Target, a transposase from Pseudomonadota: RVHPSDALRSIPGIGATLAPLLIGVLGYAKRFRNKDHIRGFCGMFPTRSSSGGIEKPGQRLTKSGSDRVKRALYIAADVARKIDPDLAAVYWRLMVNKGHHHKQAICAVATRLINRIYRVLKTGEPYVLRDQEGNSISVQEGKRIVAAQFKVPLEVRQSRRNQPMPEPA

Starting nanobody binder, numbered sequentially and not by an antibody scheme: QLQLVESGGGLVQPGGSLRLSCEASGFISDEYVDYWYRQAPGKQRELVAFINSISQIIYADSVKGRFTISRDNAKNTVYLQMNSLRPEDTAIYYCAKSLVLGRRIRTYWGKGTPVTVSS

In silico complex, binder last:
Amino acid sequence: RVHPSDALRSIPGIGATLAPLLIGVLGYAKRFRNKDHIRGFCGMFPTRSSSGGIEKPGQRLTKSGSDRVKRALYIAADVARKIDPDLAAVYWRLMVNKGHHHKQAICAVATRLINRIYRVLKTGEPYVLRDQEGNSISVQEGKRIVAAQFKVPLEVRQSRRNQPMPEPA
Amino acid sequence: QLQLVESGGGLVQPGGSLRLSCEASGFISDEYVDYWYRQAPGKQRELVAFINSISQIIYADSVKGRFTISRDNAKNTVYLQMNSLRPEDTAIYYCAKSLVLGRRIRTYWGKGTPVTVSS
């Protein structure tokens, strides 16, 4: 069978450094019943409870640790959208067609990565990167597809510099 | 299937104006992003103007203040008003439309309309 860290590394954007971090932070993944619980644990939803200084199962992630996970997921999402055509489409629509800031679009991609992480941790099966037809593809082929078919024009990227940033969640 | 037809190009003197039109027929949607691109001989195709489904507009720096993109949804037509034309605006102008269909970005291109700015 595949080690959990190796299975997570099958997800584009989650590499050798990030997978062990996620395993270490999410080491109680068997306690999560669905992807929303993982999102809440990582600070993506306001569902966390705290007893100040008293630790309970599922409450070991500190504010500092939650911030590390958020930053790690954000970085992974920014990498993944350049590789996975499904994520590239989400990013393109939000950036180009709906006028979102880069950070807003990346947060939406990160939400999709949490779904992939949840499934890999739940099933133990590696993620399969696919093209738009459903065929299994390599990371290199994914990069070629995204670069060729999902480019966000530079002018769009630059125009977002002058828009107000959304407030932090 | 979507077809795009540009019109309104031609020869004009420096300082003059032209209005390009891009009429769409076929699969109509309010989710399209609309573009004008241009390509001068020996140069790469470059974005001129862009308007998305929420009517945000972006212009290339080289045309800001001189060109205006607009659209008339009732006629399925996108326009490029080009004022204060310069010889460096000489190019073939293309309209394009993009939308996300499933996991694909479908981009449709017109055949282009030439614009020449010279005395």

All structures and outcomes here come from computation, not from experiment.

Problem 1. The starting design is the first template. Its Ile54 rests against target Lys98 and its Ser98 against target Trp92, while its Arg104 contacts target Gln132 and forms a salt bridge with Glu133. Is predicted binding better after p.Ile54Gln, p.Ser98Leu and p.Arg104Gln, or not?

Solution. It is predicted to be far worse, and the template stays. The variant cannot be placed reliably on the target, so its contacts are unknown. Lost hydrophobic contact, crowding and lost charge are all possible causes.

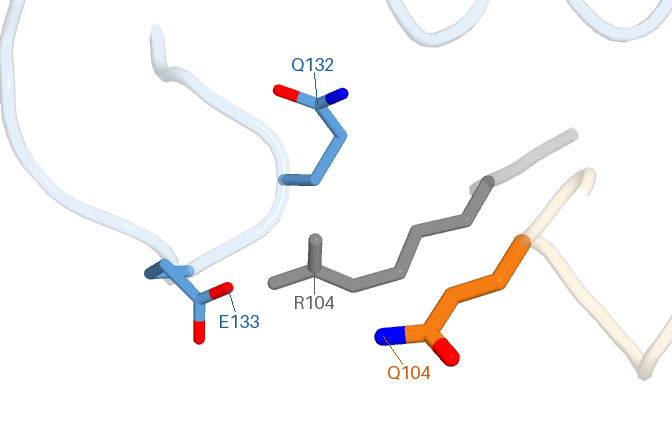
Binder p.Arg104Gln near target Gln132 and Glu133, overlaid on the template's pose, with the old side chain gray, the new one orange and target residues blue. Throughout, dashed lines are the polar contacts of just the one model drawn; the discussion ignores those that don't recur across predictions.

Problem 2. Binder Gln56 grazes target Gly99, Arg160 and Gln163, and binder Arg104 engages target Gln132 and Glu133. Is the variant with p.Gln56Leu and p.Arg104Tyr expected to bind worse?

Solution. Yes, worse, so neither substitution is kept. Again no dependable binding position emerges. Both sites become less polar, which may suit their polar neighbours poorly, but this round cannot separate them.

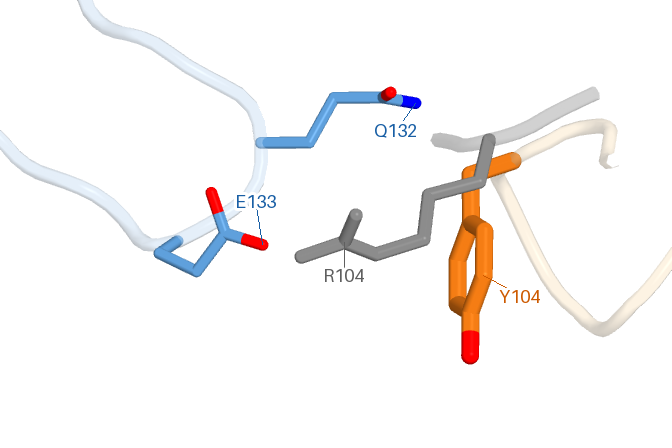
Binder p.Arg104Tyr beside target Gln132 and Glu133.

Problem 3. Binder Ser98 and Val100 both lie against target Trp92, and Val100 also meets target Arg93. What is your best estimate: does p.Ser98Ala with p.Val100Ile strengthen, weaken or preserve binding?

Solution. It strengthens binding, by this estimate, and the variant becomes the template. Both positions keep their partners, Ile100 also reaches target Asn97, and binder Ile105 gains target Ala89. Binder Glu31 and Ser53 lose some hydrogen bonds to target Asn97 and Lys98. A more hydrophobic surface against the tryptophan probably outweighs that loss, though the credit belongs to the pair.

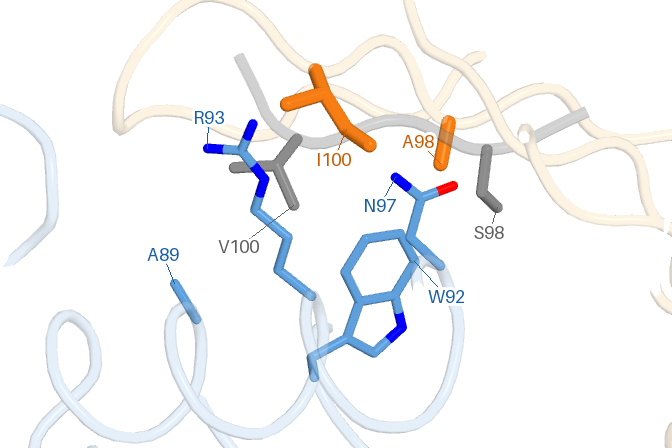
Binder p.Val100Ile and p.Ser98Ala with target Ala89, Trp92, Arg93 and Asn97.

Problem 4. In this template, Arg104 hydrogen-bonds to the backbone of target Gln132. What is the expected affinity change for p.Arg104Tyr alone?

Solution. None to speak of, and the template keeps arginine. Tyrosine leans on Gln132 without the hydrogen bond, so one modest contact seems to replace another.

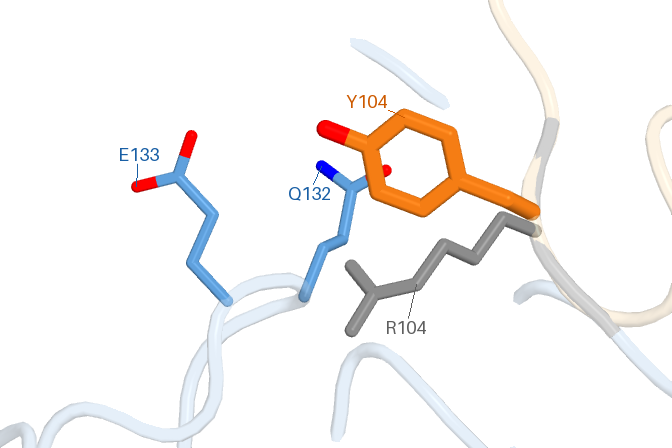
Binder p.Arg104Tyr with target Gln132 and Glu133.

Problem 5. Binder Gln56 skims target Lys98, Gly99, Arg160 and Pro166. Binder Ala98 contacts target Trp92, and binder Ile100 spans target Trp92, Arg93 and Asn97. Is predicted binding preserved, improved or reduced following p.Gln56Asn, p.Ala98Ser and p.Ile100Thr?

Solution. It is greatly reduced in the prediction, and the template stands. Asn56 hydrogen-bonds to target Arg160, but Thr100 only brushes Trp92 and Asn97, and binder Ser53 loses its hydrogen bonds to Asn97. Hydroxyl groups are costly to bury, so placing two near the tryptophan is a plausible cause.

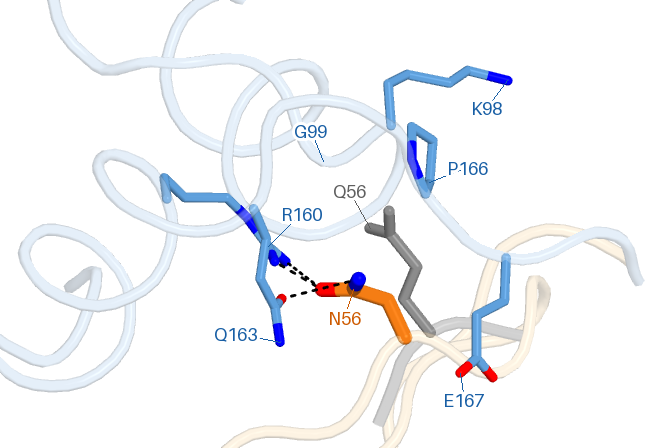
Binder p.Gln56Asn with target Lys98, Gly99, Arg160, Gln163, Pro166 and Glu167.

Problem 6. Binder Ile54 sits against target Lys98, and binder Ile100 against target Trp92, Arg93 and Asn97. Is modelled binding better after p.Ile54Leu and p.Ile100Val, or not?

Solution. No, it is modelled as worse, and both are dropped. Leu54 still meets Lys98, while Val100 has only faint contact with its partners. The missing methyl group may be responsible, although the altered branching at 54 could contribute.

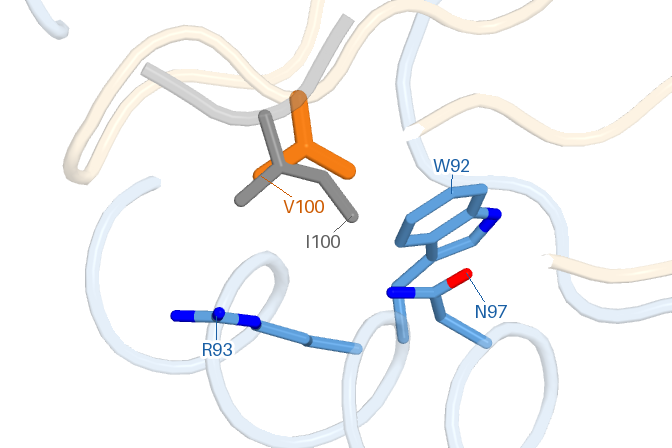
Binder p.Ile100Val with target Trp92, Arg93 and Asn97.

Problem 7. Binder Ile58, in CDR2, lies on Glu155 and Val156 of a target helix. Is the p.Ile58Val variant predicted to bind worse?

Solution. No, about equally, and the template is unchanged. Valine keeps Glu155 but loses Val156, which suggests that this contact contributes little here.

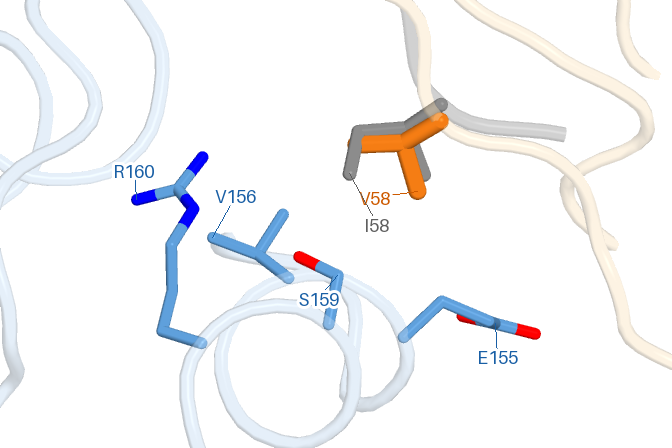
Binder p.Ile58Val with target Glu155, Val156, Ser159 and Arg160.

Problem 8. Binder Ile28 and Asp34, in CDR1, make no lasting contact with the target. Would you estimate that p.Ile28Thr with p.Asp34Asn strengthens, weakens or preserves binding?

Solution. It weakens binding, by this estimate, and is set aside. Neither new residue engages the target, yet other contacts shift. Binder Glu31 and Ser53 regain hydrogen bonds to target Asn97 and Lys98, while binder Val33, Phe50 and Ile100 lose their packing with target Trp92, Val96 and Asn97, respectively. The effect is probably indirect, through the shape of the loop.

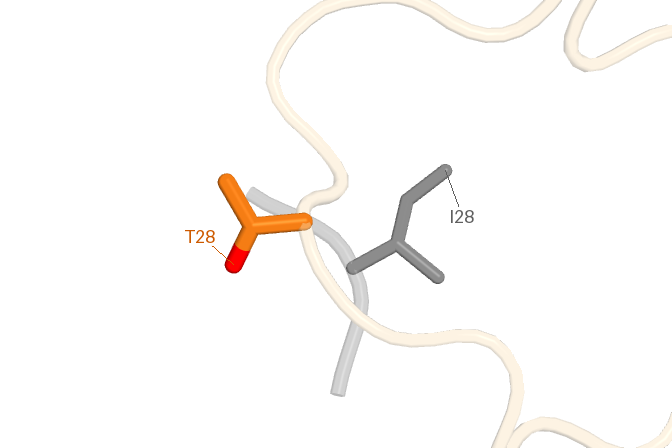
Binder p.Ile28Thr, with the old binder overlaid on the new pose and no target residue near enough to draw.

Problem 9. Binder Ile54 contacts target Lys98, and binder Ile100 covers target Trp92, Arg93 and Asn97. Is computed binding preserved, improved or reduced following p.Ile54Leu and p.Ile100Thr?

Solution. Computed binding is sharply reduced, so the template stays. Leu54 keeps Lys98. Thr100 touches Arg93 and hydrogen-bonds to Asn97 but leaves Trp92, and binder Ser53 loses its own bonds to Asn97. This variant differs from round 6 only at position 100, so threonine appears poorer than the similarly sized valine, perhaps because its hydroxyl disturbs the bonding around Asn97.

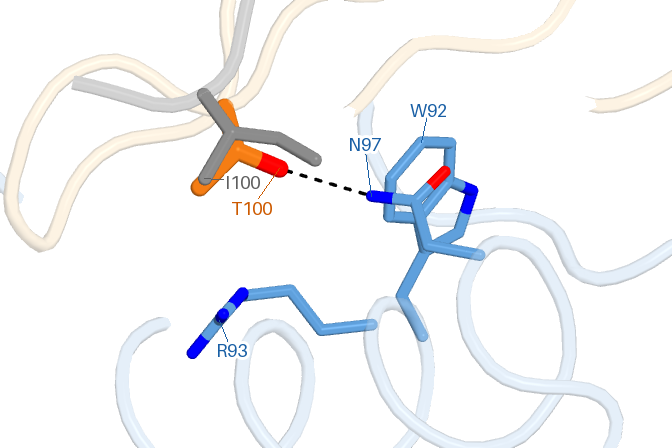
Binder p.Ile100Thr with target Trp92, Arg93 and Asn97.

Problem 10. Binder Tyr35, in CDR1, only just reaches target Trp92 and Val96. Is predicted binding better after p.Tyr35Phe, or not?

Solution. Better, yes, in the prediction, and Phe35 joins the template. Its ring settles against both residues, although binder Ile100 loses its packing with Trp92. Removing the hydroxyl likely lets the ring fit this hydrophobic patch more closely.

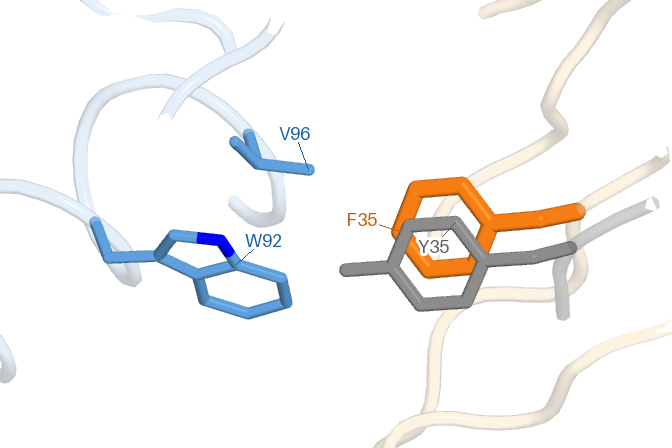
Binder p.Tyr35Phe with target Trp92 and Val96.

Problem 11. Binder Arg104 now lies against target Gln132, hydrogen-bonds to its backbone and forms a salt bridge with target Glu133. What affinity change is expected from p.Arg104Tyr on this template?

Solution. Essentially none, and arginine remains. Tyrosine keeps both Gln132 interactions and gives up the salt bridge, so that charge pair appears dispensable when the other contacts hold.

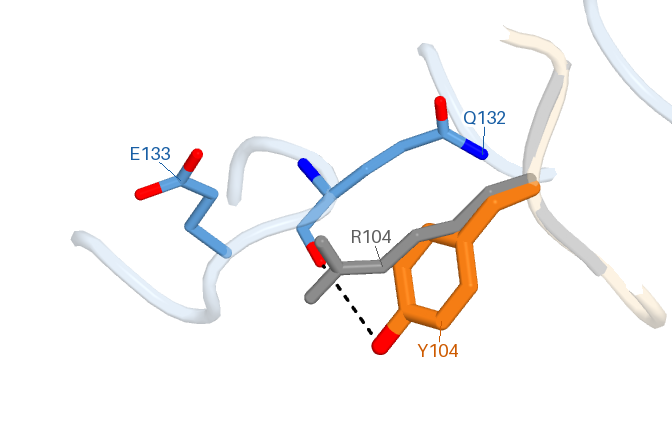
Binder p.Arg104Tyr next to target Gln132 and Glu133.

Problem 12. Binder Ile58 contacts target Glu155 and Val156, binder Ala98 meets target Trp92, and binder Ile100 meets target Arg93 and Asn97. Is the variant with p.Ile58Val, p.Ala98Ser and p.Ile100Val expected to bind worse?

Solution. Yes, far worse, and it is discarded. Val58 keeps only Glu155, Ser98 stays on Trp92, and Val100 touches Trp92 and Arg93. Binder Ile105 loses target Ala89, while binder Glu31, Ser53 and Arg103 gain contacts with target Asn97, Lys98 and Asp86, respectively. Since p.Ile58Val alone is neutral in round 7, undoing the round 3 pair is the likelier cause.

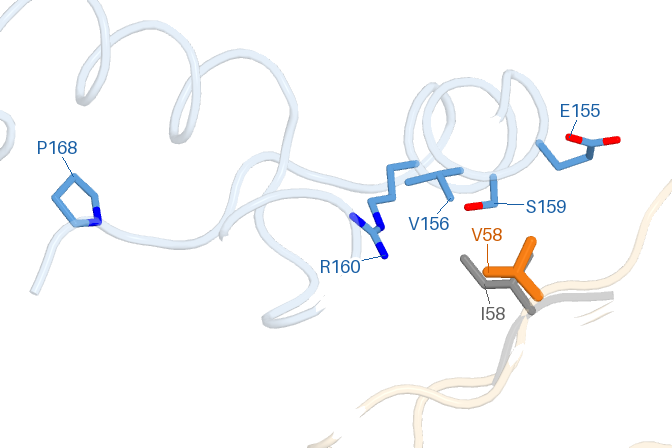
Binder p.Ile58Val with target Glu155, Val156, Ser159, Arg160 and Pro168.

Problem 13. Binder Glu31 forms salt bridges with target Arg93 and Lys98, and binder Ile58 rests on target Glu155 and Val156. By your best estimate, does p.Glu31Tyr with p.Ile58Gln strengthen, weaken or preserve binding?

Solution. It weakens binding greatly, by this estimate, and the template holds. The modelled complex is too uncertain to show new contacts. Removing an acid from between two basic residues could be costly, as could making position 58 polar.

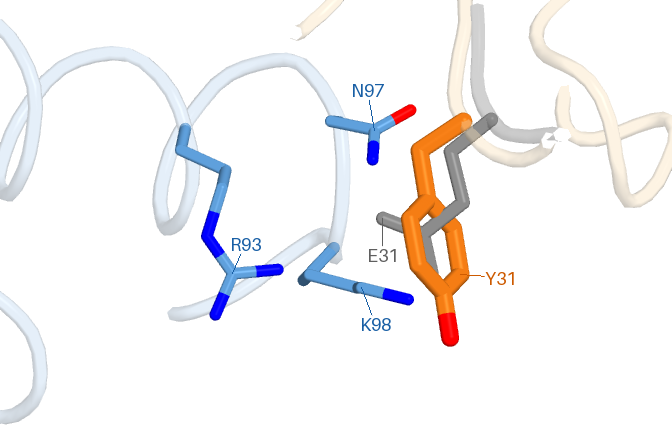
Binder p.Glu31Tyr, overlaid on the template's pose, with target Arg93, Asn97 and Lys98.

Problem 14. Binder Ile105, in CDR3, nestles among target Ala89, Trp92, Arg93 and Phe150. What is the expected affinity change for p.Ile105Leu?

Solution. A large decrease is expected, so isoleucine stays. Leucine retains Trp92 and Phe150 but loses Ala89 and Arg93. The two side chains are isomers, which suggests that this site depends on branching as well as hydrophobicity.

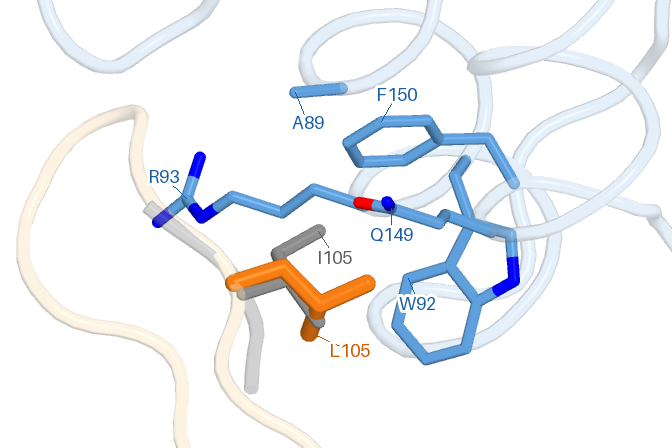
Binder p.Ile105Leu with target Ala89, Trp92, Arg93, Gln149 and Phe150.

Problem 15. Binder Asn52 hydrogen-bonds to the backbone of target Val96 and Asn97 and lies against the latter. Binder Arg104 engages target Gln132 and Glu133. Is predicted binding preserved, improved or reduced following p.Asn52Tyr and p.Arg104Ile?

Solution. It is predicted to be much reduced, and neither is adopted. No trustworthy arrangement of the complex emerges. A bulky ring probably cannot reproduce asparagine's close backbone bonds, though isoleucine at 104 may also hurt.

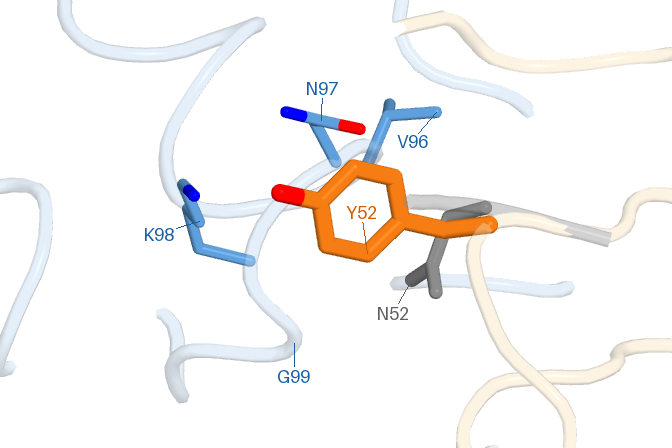
Binder p.Asn52Tyr, overlaid on the template's pose, with target Val96, Asn97, Lys98 and Gly99.

Problem 16. In the binder's CDR2, Asn52 bonds to the backbone of target Val96 and Asn97, Gln56 hydrogen-bonds to target Arg160, and Tyr59 grazes target Glu155. Is modelled binding better after p.Asn52Ser, p.Gln56Ala and p.Tyr59Phe, or not?

Solution. No, it is modelled as far worse, and the template stays. Ser52 holds Asn97 but not Val96, and neither Ala56 nor Phe59 keeps a stable contact. The lost hydrogen bonds are a likely cause, with each substitution's share unknown.

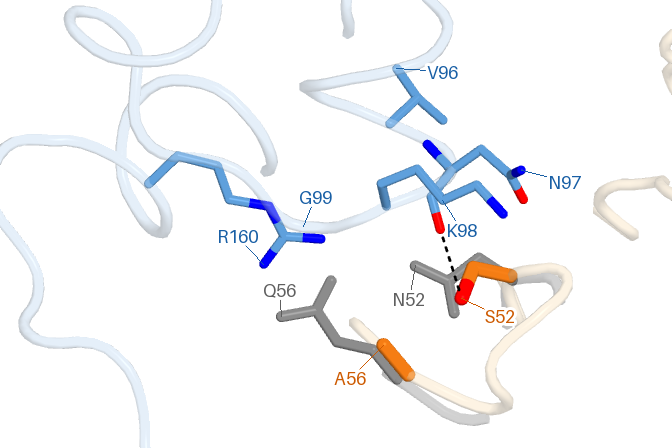
Binder p.Asn52Ser and p.Gln56Ala with target Val96, Asn97, Lys98, Gly99 and Arg160.

Problem 17. Binder Phe50 contacts target Val96 and Val156, binder Ile58 meets target Glu155 and Val156, and binder Arg104 engages target Gln132 and Glu133. Is the variant with p.Phe50Leu, p.Ile58Val and p.Arg104Lys predicted to bind worse?

Solution. No, better, and it becomes the template. Leu50 only brushes the two valines, while Val58 reaches target Glu155, Val156 and Ser159. Lys104 keeps the Gln132 packing and Glu133 salt bridge without the backbone bond, and binder Glu31 gains a hydrogen bond to target Asn97. Smaller side chains at 50 and 58 may together let the target helix sit more snugly, but no single substitution can be credited.

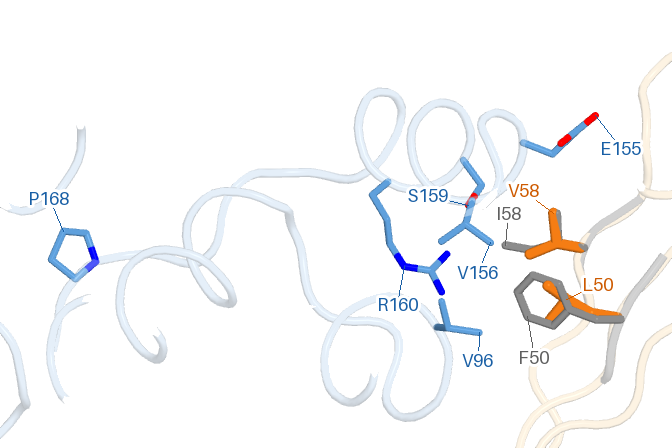
Binder p.Ile58Val and p.Phe50Leu with target Val96, Glu155, Val156, Ser159, Arg160 and Pro168.

This template is the best design overall, with a confidently modelled interface and far better predicted binding than the start. It carries p.Tyr35Phe, p.Phe50Leu, p.Ile58Val, p.Ser98Ala, p.Val100Ile and p.Arg104Lys.

Final design: QLQLVESGGGLVQPGGSLRLSCEASGFISDEYVDFWYRQAPGKQRELVALINSISQIVYADSVKGRFTISRDNAKNTVYLQMNSLRPEDTAIYYCAKALILGRKIRTYWGKGTPVTVSS

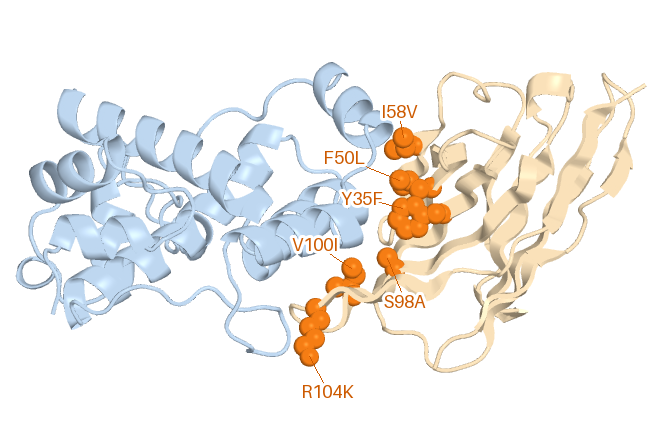
The whole final complex, with the target pale blue, the binder pale orange and side chains that differ from the start as orange spheres.

The predictions favor a closely fitted hydrophobic surface over the target helix bearing Trp92, Arg93 and Val96. Binder Val33, Phe35, Ala98, Ile100 and Ile105 supply it, with the clearest evidence for phenylalanine at 35 and isoleucine at 105. Beside it, they favor keeping the binder's acidic Glu31 and hydrophobic Ile54 at target Lys98, and its small polar Asn52 and Ser53 bonding around target Asn97. Near target Glu155 and Val156, they favor modest aliphatic residues, with binder Leu50 and Val58 introduced alongside Lys104. Binder position 104 is more permissive, accommodating arginine, lysine or tyrosine against target Gln132.

The predictions disfavor tyrosine at binder position 35 and leucine at 105. They also disfavor combinations that put hydroxyls at 98 or 100, replace Glu31 or Asn52, or alter the non-contacting Ile28 and Asp34. Extra hydrogen bonds do not appear to compensate for looser hydrophobic packing on this target.